# Fitting an antibody to the helical face of a Cro/CI regulator

The site on this Cro/CI family transcriptional regulator from Enterobacterales poses a mixed chemical problem. One helix presents aromatic rings, leucines and alanines with a lysine among them, and a neighbouring loop exposes polar side chains and backbone groups. A binder has to cover the greasy surface while compensating any polar group it takes away from water.

Target sequence: MRKTTVIKHFRGTVATATALNVSKSTVSLWGDVIPWKYALLIAAATAGSVPFNWKDYPELTPVFKPQQRTSKRG

Starting antibody Fv: VH: EVQLVQSGAEVKKPGASVKVSCKASGYNFKLQFFHWVRQAPGQGLEWIGYIVPLGSYKTYRRKFQGRVTMTADTSTSTVYMELSSLRSEDTAVYYCARDDMNPPVDERREYWGQGTLVTVSS VL: DVQVTQSPSSLSASVGDRVTITCRSSQSLLYSDDNYGLSWYLHKPGKAPQLLIYEASKRASGVPDRFSGSGSGTDFTLTISSLQPEDFATYYCQQDYGALPTFGQGTKVEIK

Structure prediction before any mutation:
């Protein structure tokens, strides 16, 4: 999940921090690819409107399967 | 304040199932990672799996796949771990833990339940 | 699964000593966002585990600054700069690279 995608969805760094109930500095310190745990929480919180993209997290690919439930994954 | 209170100790026979509960107080129950970890006597810590109550996202360690089921009840703010086909080596203290990624002042907090002893004996 | 191995398995030290525990991973724990999937825990009998260090070097909330983590790639170190009576416990490293965390075998720190 790209930081730019998340910031665009919530319309700014401060708005993103507020929506996730985290500090502005937490969001500001994210790299281009945000930590996978935050990405999963964002996908859950947005009901998949900001989808979890497996290609961003090659470290997770051996563990995660294609989702058999369609409701929380985009 | 976040607090995790687990169900009491259980004694089971081989082949039975056990369901351990972990009641969370505080805020934001749905959008959190809840982990289950166990420690058998004389052994180290062993991670079992996690659940995110919102969206029912789950991952289990392969060793437990097919024997463990994690669920959440948002109306009671409780997560559950059920382990089936119990063996003597499943005797352990089972902990739930919540990874709180939220506080702007503190970088990271983890909250742990008090542990639940499950004894499997024939 | 990614495996982590701790060294030593146990050690004895006196109050005030500097204690160093190492953790070696079977593969790099570097995430694509330049963070490491490596944590350190303290565990005492009859108590729940306590997170000390996350992302290799960051102290968790409320952890005294005598605890520090370092390392990169596959080799990581927990340092206790001045051992206190309350620090005798078993210490675990944990990798959480990917979705399948594993704990090391533990290092028991005994006070002489």
């Amino acid at each position: 999940m790209r930081k730019t995608t998340v910031i665009k969805h919530f319309r700014g760094t401060v708005a993103t921090a507020t929506a996730l109930n985290v500090s502005k500095s937490t969001v500001s310190l994210w790299g281009d690819v945000i930590p996978w745990k935050y990405a999963l929480l964002i996908a859950a919180a947005t009901a998949g409107s900001v989808p979890f993209n497996w290609k961003d997290y090659p470290e997770l690919t051996p563990v995660f399967k294609p989702q058999q439930r369609t409701s929380k994954r985009g | 304040e976040v607090q995790l209170v687990q169900s009491g100790a259980e004694v089971k026979k081989p082949g039975a199932s056990v369901k351990v509960s972990c009641k969370a107080s505080g805020y934001n129950f749905k959008l959190q990672f809840f982990h289950w970890v166990r420690q058998a006597p004389g052994q180290g810590l062993e991670w079992i799996g996690y659940i995110v109550p919102l969206g029912s996202y789950k991952t289990y360690r392969r060793k437990f796949q097919g024997r463990v089921t994690m669920t959440a009840d948002t109306s009671t703010s409780t997560v559950y771990m059920e382990l089936s086909s119990l063996r003597s080596e499943d005797t352990a203290v089972y902990y739930c833990a919540r990874d709180d990624m939220n506080p702007p002042v503190d970088e990271r907090r983890e909250y742990w339940g008090q542990g639940t002893l499950v004894t499997v004996s024939s | 699964d990614v495996q982590v191995t701790q060294s030593p398995s146990s050690l004895s030290a006196s109050v005030g000593d500097r204690v160093t525990i190492t953790c070696r991973s079977s593969q790099s724990l570097l995430y694509s966002d330049d963070n490491y999937g490596l944590s350190w825990y303290l565990h005492k009998p009859g108590k729940a585990p306590q997170l000390l260090i996350y992302e290799a070097s960051k102290r968790a909330s409320g952890v005294p600054d005598r605890f520090s983590g370092s390392g990169s790639g596959t080799d990581f170190t927990l340092t206790i700069s001045s051992l206190q009576p309350e620090d005798f416990a078993t210490y675990y490293c944990q990798q959480d690279y990917g979705a399948l965390p594993t704990f090391g075998q533990g290092t028991k720190v005994e006070i002489k």

All structures and outcomes here are computed predictions, and none has been measured in the laboratory. HC and LC mark the antibody's heavy and light chains, and residues without a prefix belong to the target. Numbering runs sequentially along each chain.

In the starting model, HC Leu31, HC Phe33, HC Met101 and CDR-H2 cover the helix from Trp36 to Ala45. HC Asp99 and LC Asp96 form salt bridges with Lys37, and CDR-L3 reaches Glu59 and Val63. Each trial modifies the working design, meaning the best so far, and is judged against it.

## Trial 1: HC p.Phe33Trp

HC p.Phe33Trp, in CDR-H1, underperforms in silico and is dropped. The phenylalanine sits against Trp36, Lys37, Leu40 and Leu41, whereas the variant cannot be placed reliably on the target. The larger indole may not fit among those side chains.

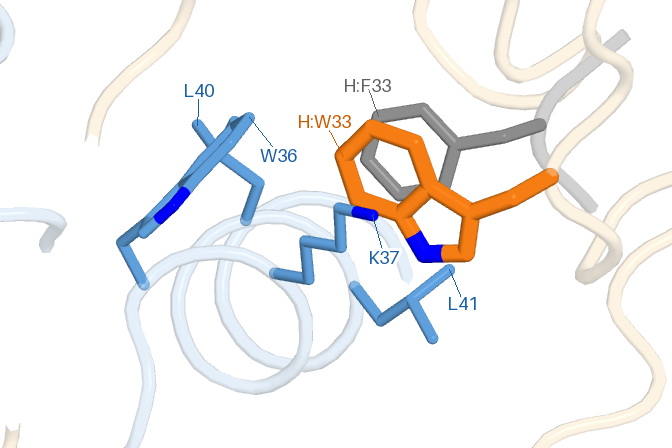
HC p.Phe33Trp, with the old side chain gray, the new one orange, and target Trp36, Lys37, Leu40 and Leu41 blue. Dashes in these pictures mark polar contacts in a single prediction; a bond that most other predictions lack is treated as absent in the text.

## Trial 2: HC p.Pro104Leu

Predicted affinity is lower with HC p.Pro104Leu in CDR-H3, so proline stays. It has no persistent target contact, yet replacing it leaves the binding mode uncertain. The contacts cannot explain this, though proline's constrained backbone may help shape the loop.

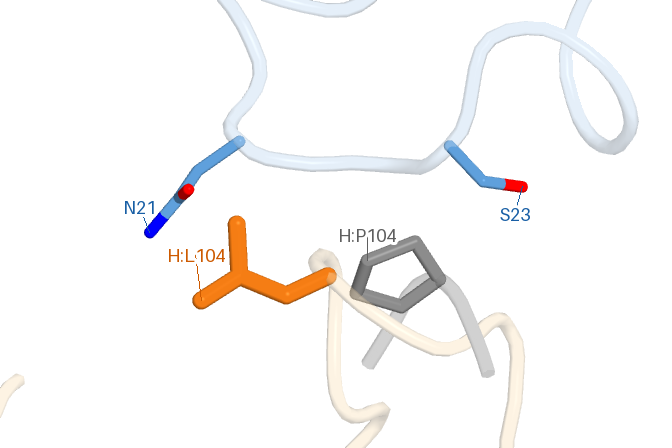
HC p.Pro104Leu with target Asn21 and Ser23.

## Trial 3: HC p.Phe33Thr

HC p.Phe33Thr underperforms the working design in silico and is discarded. No trustworthy complex emerges, but a short, polar threonine probably cannot span the surface from Trp36 to Leu41 as phenylalanine does. Together with the tryptophan result, this suggests a space matched to a phenyl ring.

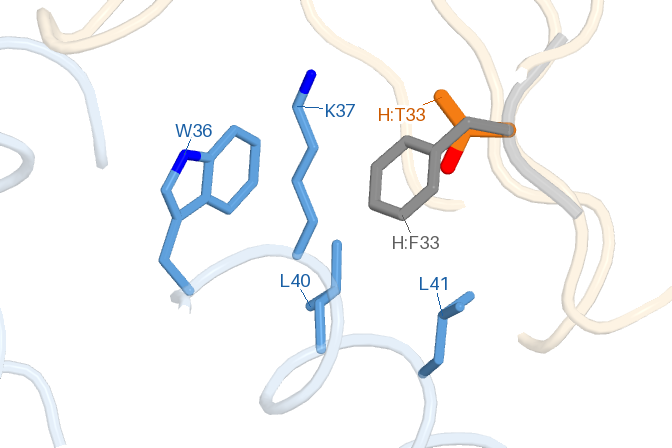
HC p.Phe33Thr, overlaid on the earlier pose, with target Trp36, Lys37, Leu40 and Leu41.

## Trial 4: HC p.Ser56Gly, p.Tyr57Leu and p.Met101Lys

Combining HC p.Ser56Gly and HC p.Tyr57Leu in CDR-H2 with HC p.Met101Lys in CDR-H3 lowers predicted affinity, and none is kept. HC Ser56 has no stable contact, but HC Tyr57 lies on Leu40, Ala44 and Lys72. HC Met101 covers Tyr38 and Leu41 and hydrogen-bonds to Tyr38 through its backbone. The variant's placement is uncertain. Losing a ring or bringing positive charge near Lys37 could each hurt, but the effects cannot be separated.

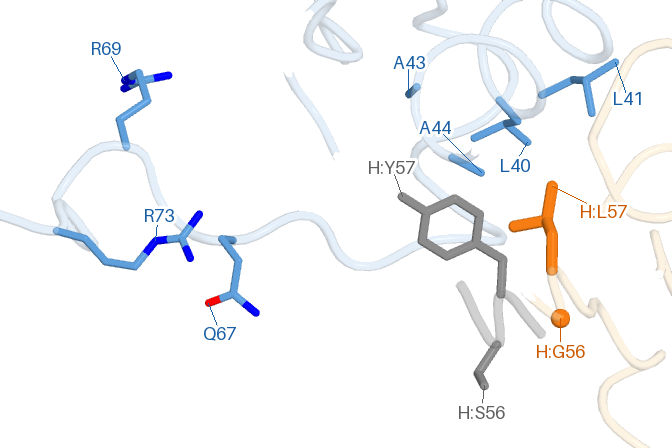
HC p.Tyr57Leu and HC p.Ser56Gly with target residues including Leu40, Leu41 and Ala44.

## Trial 5: HC p.Asn102Asp

With HC p.Asn102Asp in CDR-H3, predicted affinity is far higher, and the variant becomes the working design. Asparagine only grazes Asn21, Val22 and Ser23. Aspartate rests against Val22 and Ser23 and hydrogen-bonds to the Ser23 backbone and the Ser23 and Thr26 side chains. The antibody shifts, bringing HC Asn28 onto Asn21. A carboxylate is a strong acceptor, which plausibly suits this cluster of backbone amide and hydroxyl donors at the start of a helix.

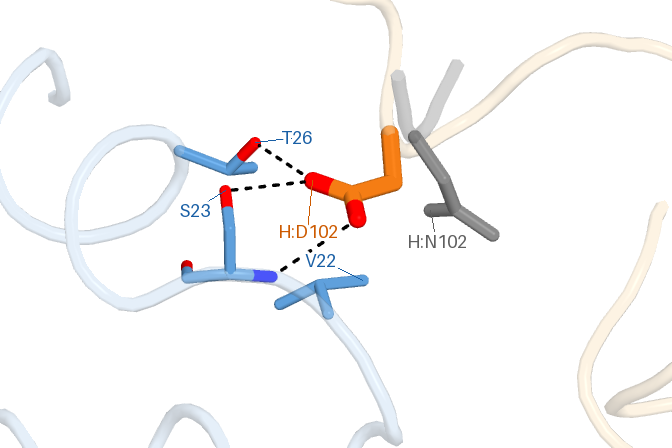
HC p.Asn102Asp, with the old binder overlaid on the new pose, beside target Val22, Ser23 and Thr26.

## Trial 6: HC p.Gln32Arg

HC p.Gln32Arg, in CDR-H1, outperforms the working design in silico and is carried forward. Glutamine merely brushes Leu41, while arginine hydrogen-bonds to the backbone of Leu20 and Asn21. Carbonyls at the end of a helix often lack partners, and arginine's reach and positively charged donors probably suit them.

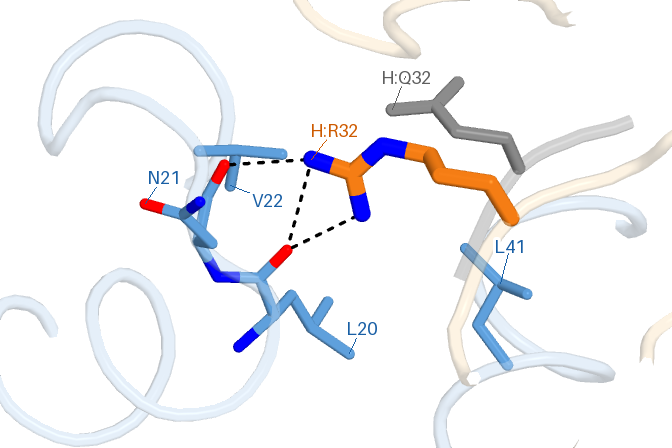
HC p.Gln32Arg with target Leu20, Asn21, Val22 and Leu41.

## Trial 7: HC p.Leu31Asn, HC p.Tyr50Trp and LC p.Gly98Arg

Together, HC p.Leu31Asn (CDR-H1), HC p.Tyr50Trp (CDR-H2) and LC p.Gly98Arg (CDR-L3) underperform in silico and are set aside. HC Asn31 trades leucine's packing against Leu41 and Ala45 for a hydrogen bond to the Leu20 backbone. HC Trp50 retains Trp36 and Leu40 and adds Phe64. LC Arg98 leans on Glu59, where glycine only skims Trp36 and Leu60, and LC Ser32 also bonds to Glu59. However, HC Asp102 loses its bonds to the Ser23 and Thr26 side chains. The gains apparently fail to repay the losses, though no single mutation can be blamed.

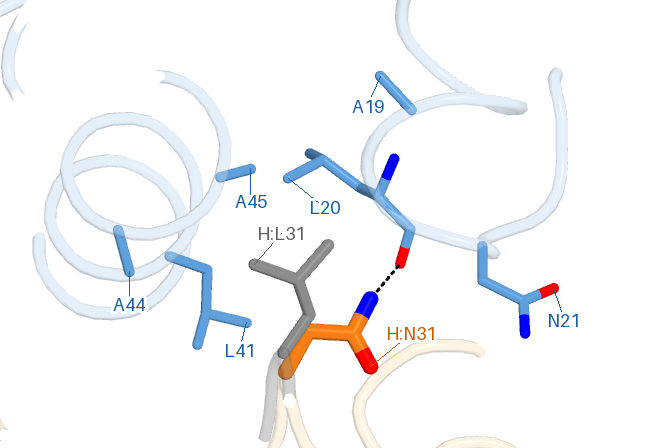
HC p.Leu31Asn with target residues including Leu20, Leu41 and Ala45.

## Trial 8: HC p.Tyr27Ile, HC p.Pro103Ser and LC p.Ser32Tyr

The set of HC p.Tyr27Ile (CDR-H1), HC p.Pro103Ser (CDR-H3) and LC p.Ser32Tyr (CDR-L1) gives higher predicted affinity, and all three enter the working design. LC Tyr32 reaches Val33, where serine has no lasting partner. HC Ile27 gives up a faint touch on Asn21, and HC position 103 stays marginal. Elsewhere, HC Asn28 hydrogen-bonds to Asn21 and HC Val105 settles on Leu29, while hydrogen bonds from HC Met101 to Tyr38 and HC Asp102 to Ser23 disappear. Broader hydrophobic coverage may explain the gain, but the credit belongs to the set.

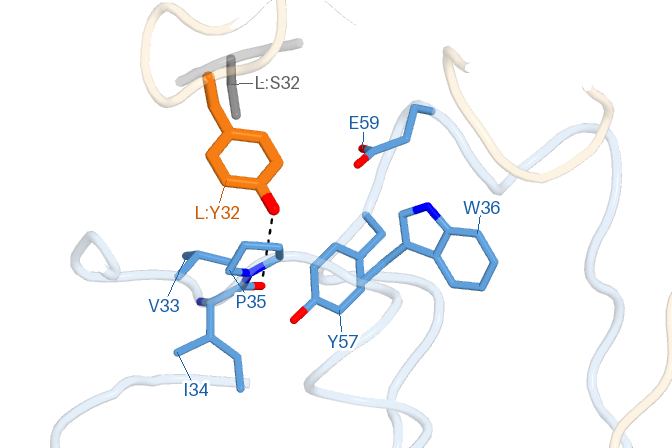
LC p.Ser32Tyr with target residues including Val33, Trp36 and Glu59.

## Trial 9: HC p.Arg108Gln

HC p.Arg108Gln, in CDR-H3, leaves predicted affinity essentially unchanged and is not adopted. The arginine by now hydrogen-bonds to Thr26 and Tyr38, and glutamine holds no contact. Those bonds seem to bring little net benefit, perhaps because desolvating arginine offsets them.

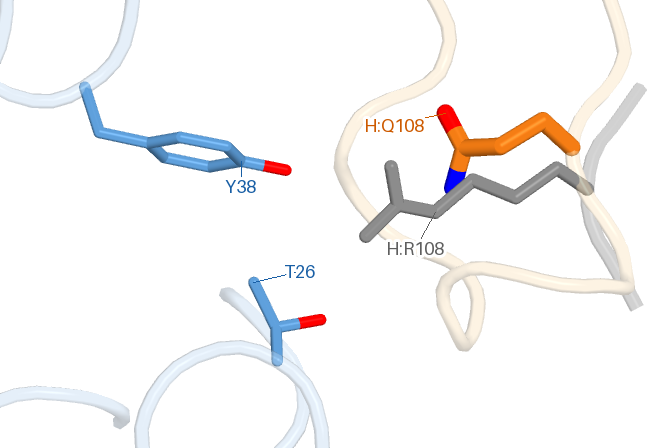
HC p.Arg108Gln with target Thr26 and Tyr38.

## Trial 10: HC p.Lys58Thr, LC p.Tyr32Ser and LC p.Gly98Thr

A variant carrying HC p.Lys58Thr in CDR-H2, the reversion LC p.Tyr32Ser and LC p.Gly98Thr underperforms in silico, so the working design stands. HC position 58 and LC position 98 remain peripheral, but LC Ser32 loses Val33. The antibody moves, regaining hydrogen bonds to Tyr38 and Ser23 while separating HC Val105 from Leu29, LC Tyr31 from Glu59 and LC Asp96 from Lys37. The lost packing and salt bridge are plausible costs, although no mutation is isolated.

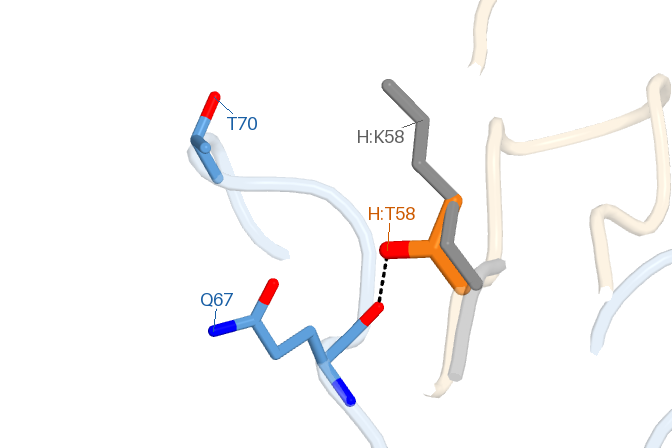
HC p.Lys58Thr with target Gln67 and Thr70.

## Trial 11: HC p.Asn28Leu

In CDR-H1, HC p.Asn28Leu performs about the same in silico, and asparagine is retained. Leucine still lies against Asn21 but cannot hydrogen-bond to it. That bond therefore looks dispensable, perhaps because water serves Asn21 equally well.

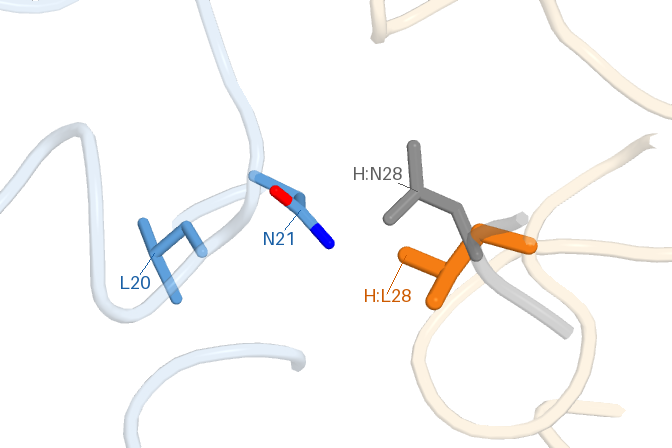
HC p.Asn28Leu with target Leu20 and Asn21.

## Trial 12: HC p.Arg32Gln

The reversion HC p.Arg32Gln lowers predicted affinity, so arginine stays. Glutamine releases the Leu20 and Asn21 backbone and again just brushes Leu41, and LC Tyr32 leaves Val33. Contacts gained elsewhere with Tyr38, Ser23 and Val63 apparently do not compensate, which supports the reading of trial 6.

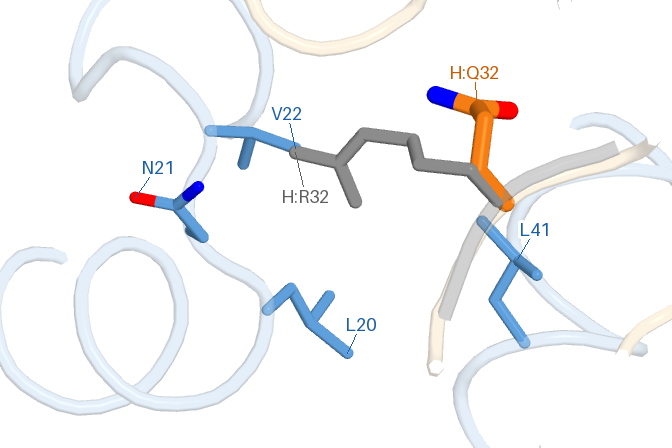
HC p.Arg32Gln with target Leu20, Asn21, Val22 and Leu41.

## Trial 13: HC p.Arg32Tyr

HC p.Arg32Tyr underperforms by a wide margin in silico and is rejected. Tyrosine hydrogen-bonds to Asn21 but does not reproduce arginine's hold on the backbone. HC Asn28 loses Asn21 and HC Val105 loses Leu29, although bonds to Tyr38 and Ser23 return. The rigid ring may disturb neighbouring contacts as well as removing the charge, which would explain why it costs more than glutamine.

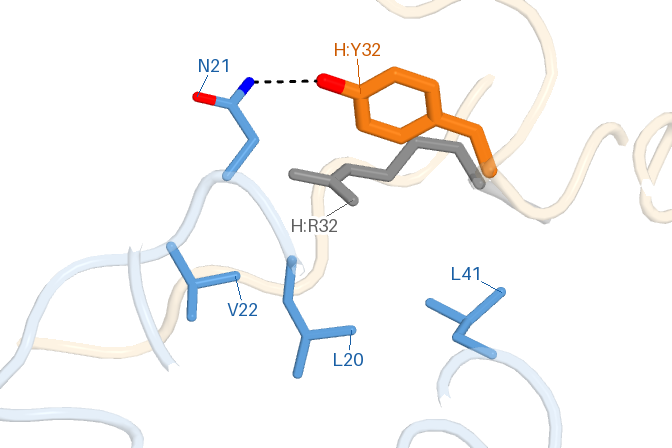
HC p.Arg32Tyr with target Leu20, Asn21, Val22 and Leu41.

## Trial 14: LC p.Ala99Met

With LC p.Ala99Met in CDR-L3, predicted affinity is about level, and alanine remains. Methionine keeps the Trp36 contact and extends to Leu60, Val63 and Phe64, but LC Tyr32 comes off Val33. The gain and loss may simply cancel.

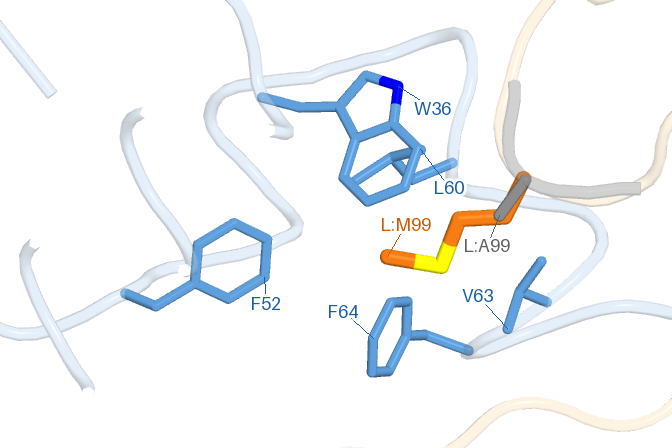
LC p.Ala99Met with target Trp36, Phe52, Leu60, Val63 and Phe64.

## Trial 15: LC p.Leu100Pro

LC p.Leu100Pro, in CDR-L3, gives far lower predicted affinity and is dropped. Leucine rests on Val63 and Gly74, whereas proline scarcely reaches Val63. The binding orientation changes, restoring bonds to Tyr38 and Ser23 but pulling HC Val105 off Leu29 and LC Tyr31 off Glu59. Proline probably distorts the loop as well as removing hydrophobic reach.

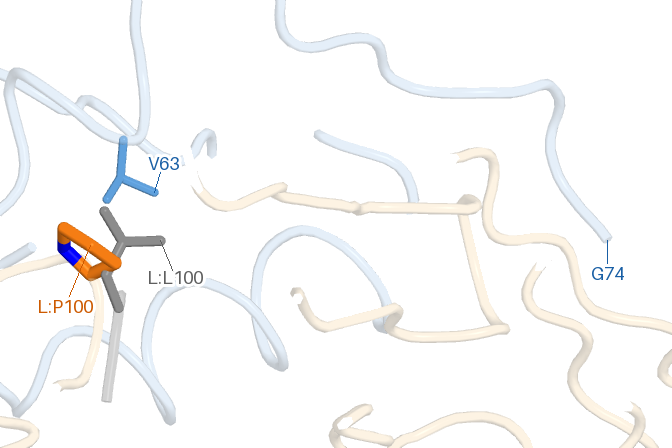
LC p.Leu100Pro with target Val63 and Gly74.

## Trial 16: HC p.Asp102Trp

HC p.Asp102Trp underperforms heavily in silico, so aspartate is kept. By this stage the aspartate only skims Asn21, Val22 and Ser23, so lost direct contacts hardly explain the drop. With tryptophan the complex rearranges: its backbone bonds to Tyr38, HC Asp106 engages Ser23 and Thr26, and HC Arg108 approaches Lys37. The added bulk may force a poorer fit, with repulsion between those positive charges.

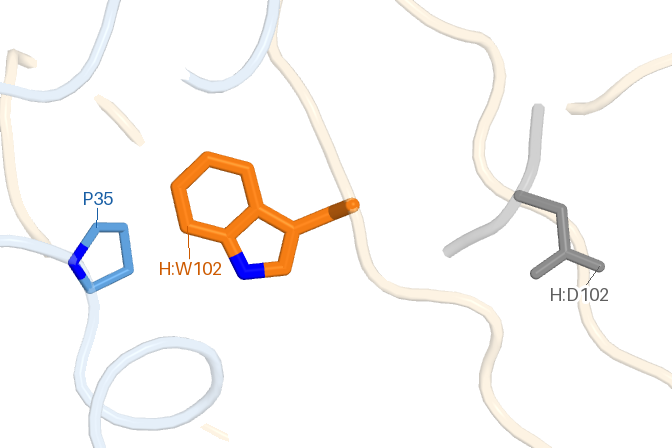
HC p.Asp102Trp, with the old binder overlaid on the new pose, beside target Pro35.

## Trial 17: HC p.Leu31Arg, HC p.Tyr57Trp and LC p.Leu100His

When HC p.Leu31Arg, HC p.Tyr57Trp and LC p.Leu100His are combined, predicted affinity is much lower, and none is retained. HC Arg31 abandons Leu41, Ala44 and Ala45 for Leu20 and the Ala19 backbone. HC Trp57 keeps Leu40 but exchanges Ala44 and Lys72 for Phe64, and LC His100 keeps Val63 but loses Gly74. The shifted antibody gains contacts with Ala45 and Trp36 while losing Leu29, Val33 and the salt bridge from LC Asp96 to Lys37. Replacing interface leucines with polar residues is a plausible cause, though individual effects are unresolved.

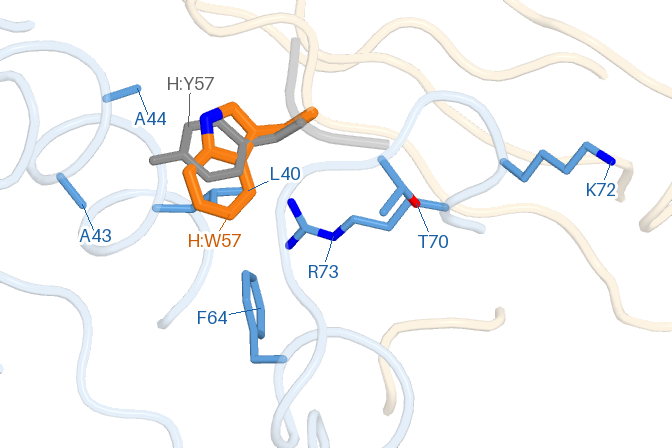
HC p.Tyr57Trp with target residues including Leu40, Ala44, Phe64 and Lys72.

## The final design and what the target asks for

The best design overall comes from trial 8 and far outperforms the start in silico. It carries HC p.Tyr27Ile, HC p.Gln32Arg, HC p.Asn102Asp, HC p.Pro103Ser and LC p.Ser32Tyr, and its interface is predicted with confidence.

Final sequence: VH: EVQLVQSGAEVKKPGASVKVSCKASGINFKLRFFHWVRQAPGQGLEWIGYIVPLGSYKTYRRKFQGRVTMTADTSTSTVYMELSSLRSEDTAVYYCARDDMDSPVDERREYWGQGTLVTVSS VL: DVQVTQSPSSLSASVGDRVTITCRSSQSLLYYDDNYGLSWYLHKPGKAPQLLIYEASKRASGVPDRFSGSGSGTDFTLTISSLQPEDFATYYCQQDYGALPTFGQGTKVEIK

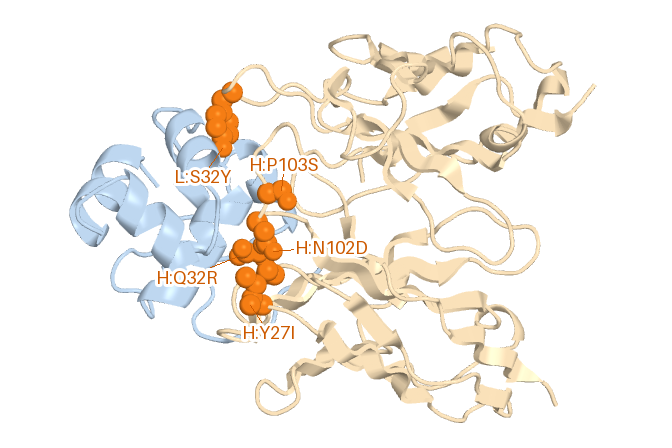
The final complex, with the target pale blue, the binder pale orange and side chains that differ from the start as orange spheres.

The predictions favor a hydrophobic cover for the helix from Trp36 to Ala45, centred on a phenyl ring at HC position 33. Around it lie aliphatic side chains at HC positions 31, 52, 54 and 101 and tyrosines at HC positions 50 and 57, while HC Asp99 and LC Asp96 pair with Lys37. Leucine at LC position 100 covers Val63. LC Tyr32 and HC Val105 extend the packing to Val33 and Leu29, though their separate worth is untested.

The clearest predicted gains lie at the polar edge, with arginine at HC position 32 for the Leu20 and Asn21 backbone and a compact aspartate at HC position 102 near Ser23. Hydrogen bonds from HC positions 28 and 108, and extra bulk at LC position 99, make little difference.

The models argue against resizing HC Phe33, placing large aromatics at HC positions 32 or 102, replacing HC Pro104 with leucine or introducing proline at LC position 100. More tentatively, since the evidence comes from combined mutations, they disfavor polar replacements for the hydrophobic residues that cover the helix.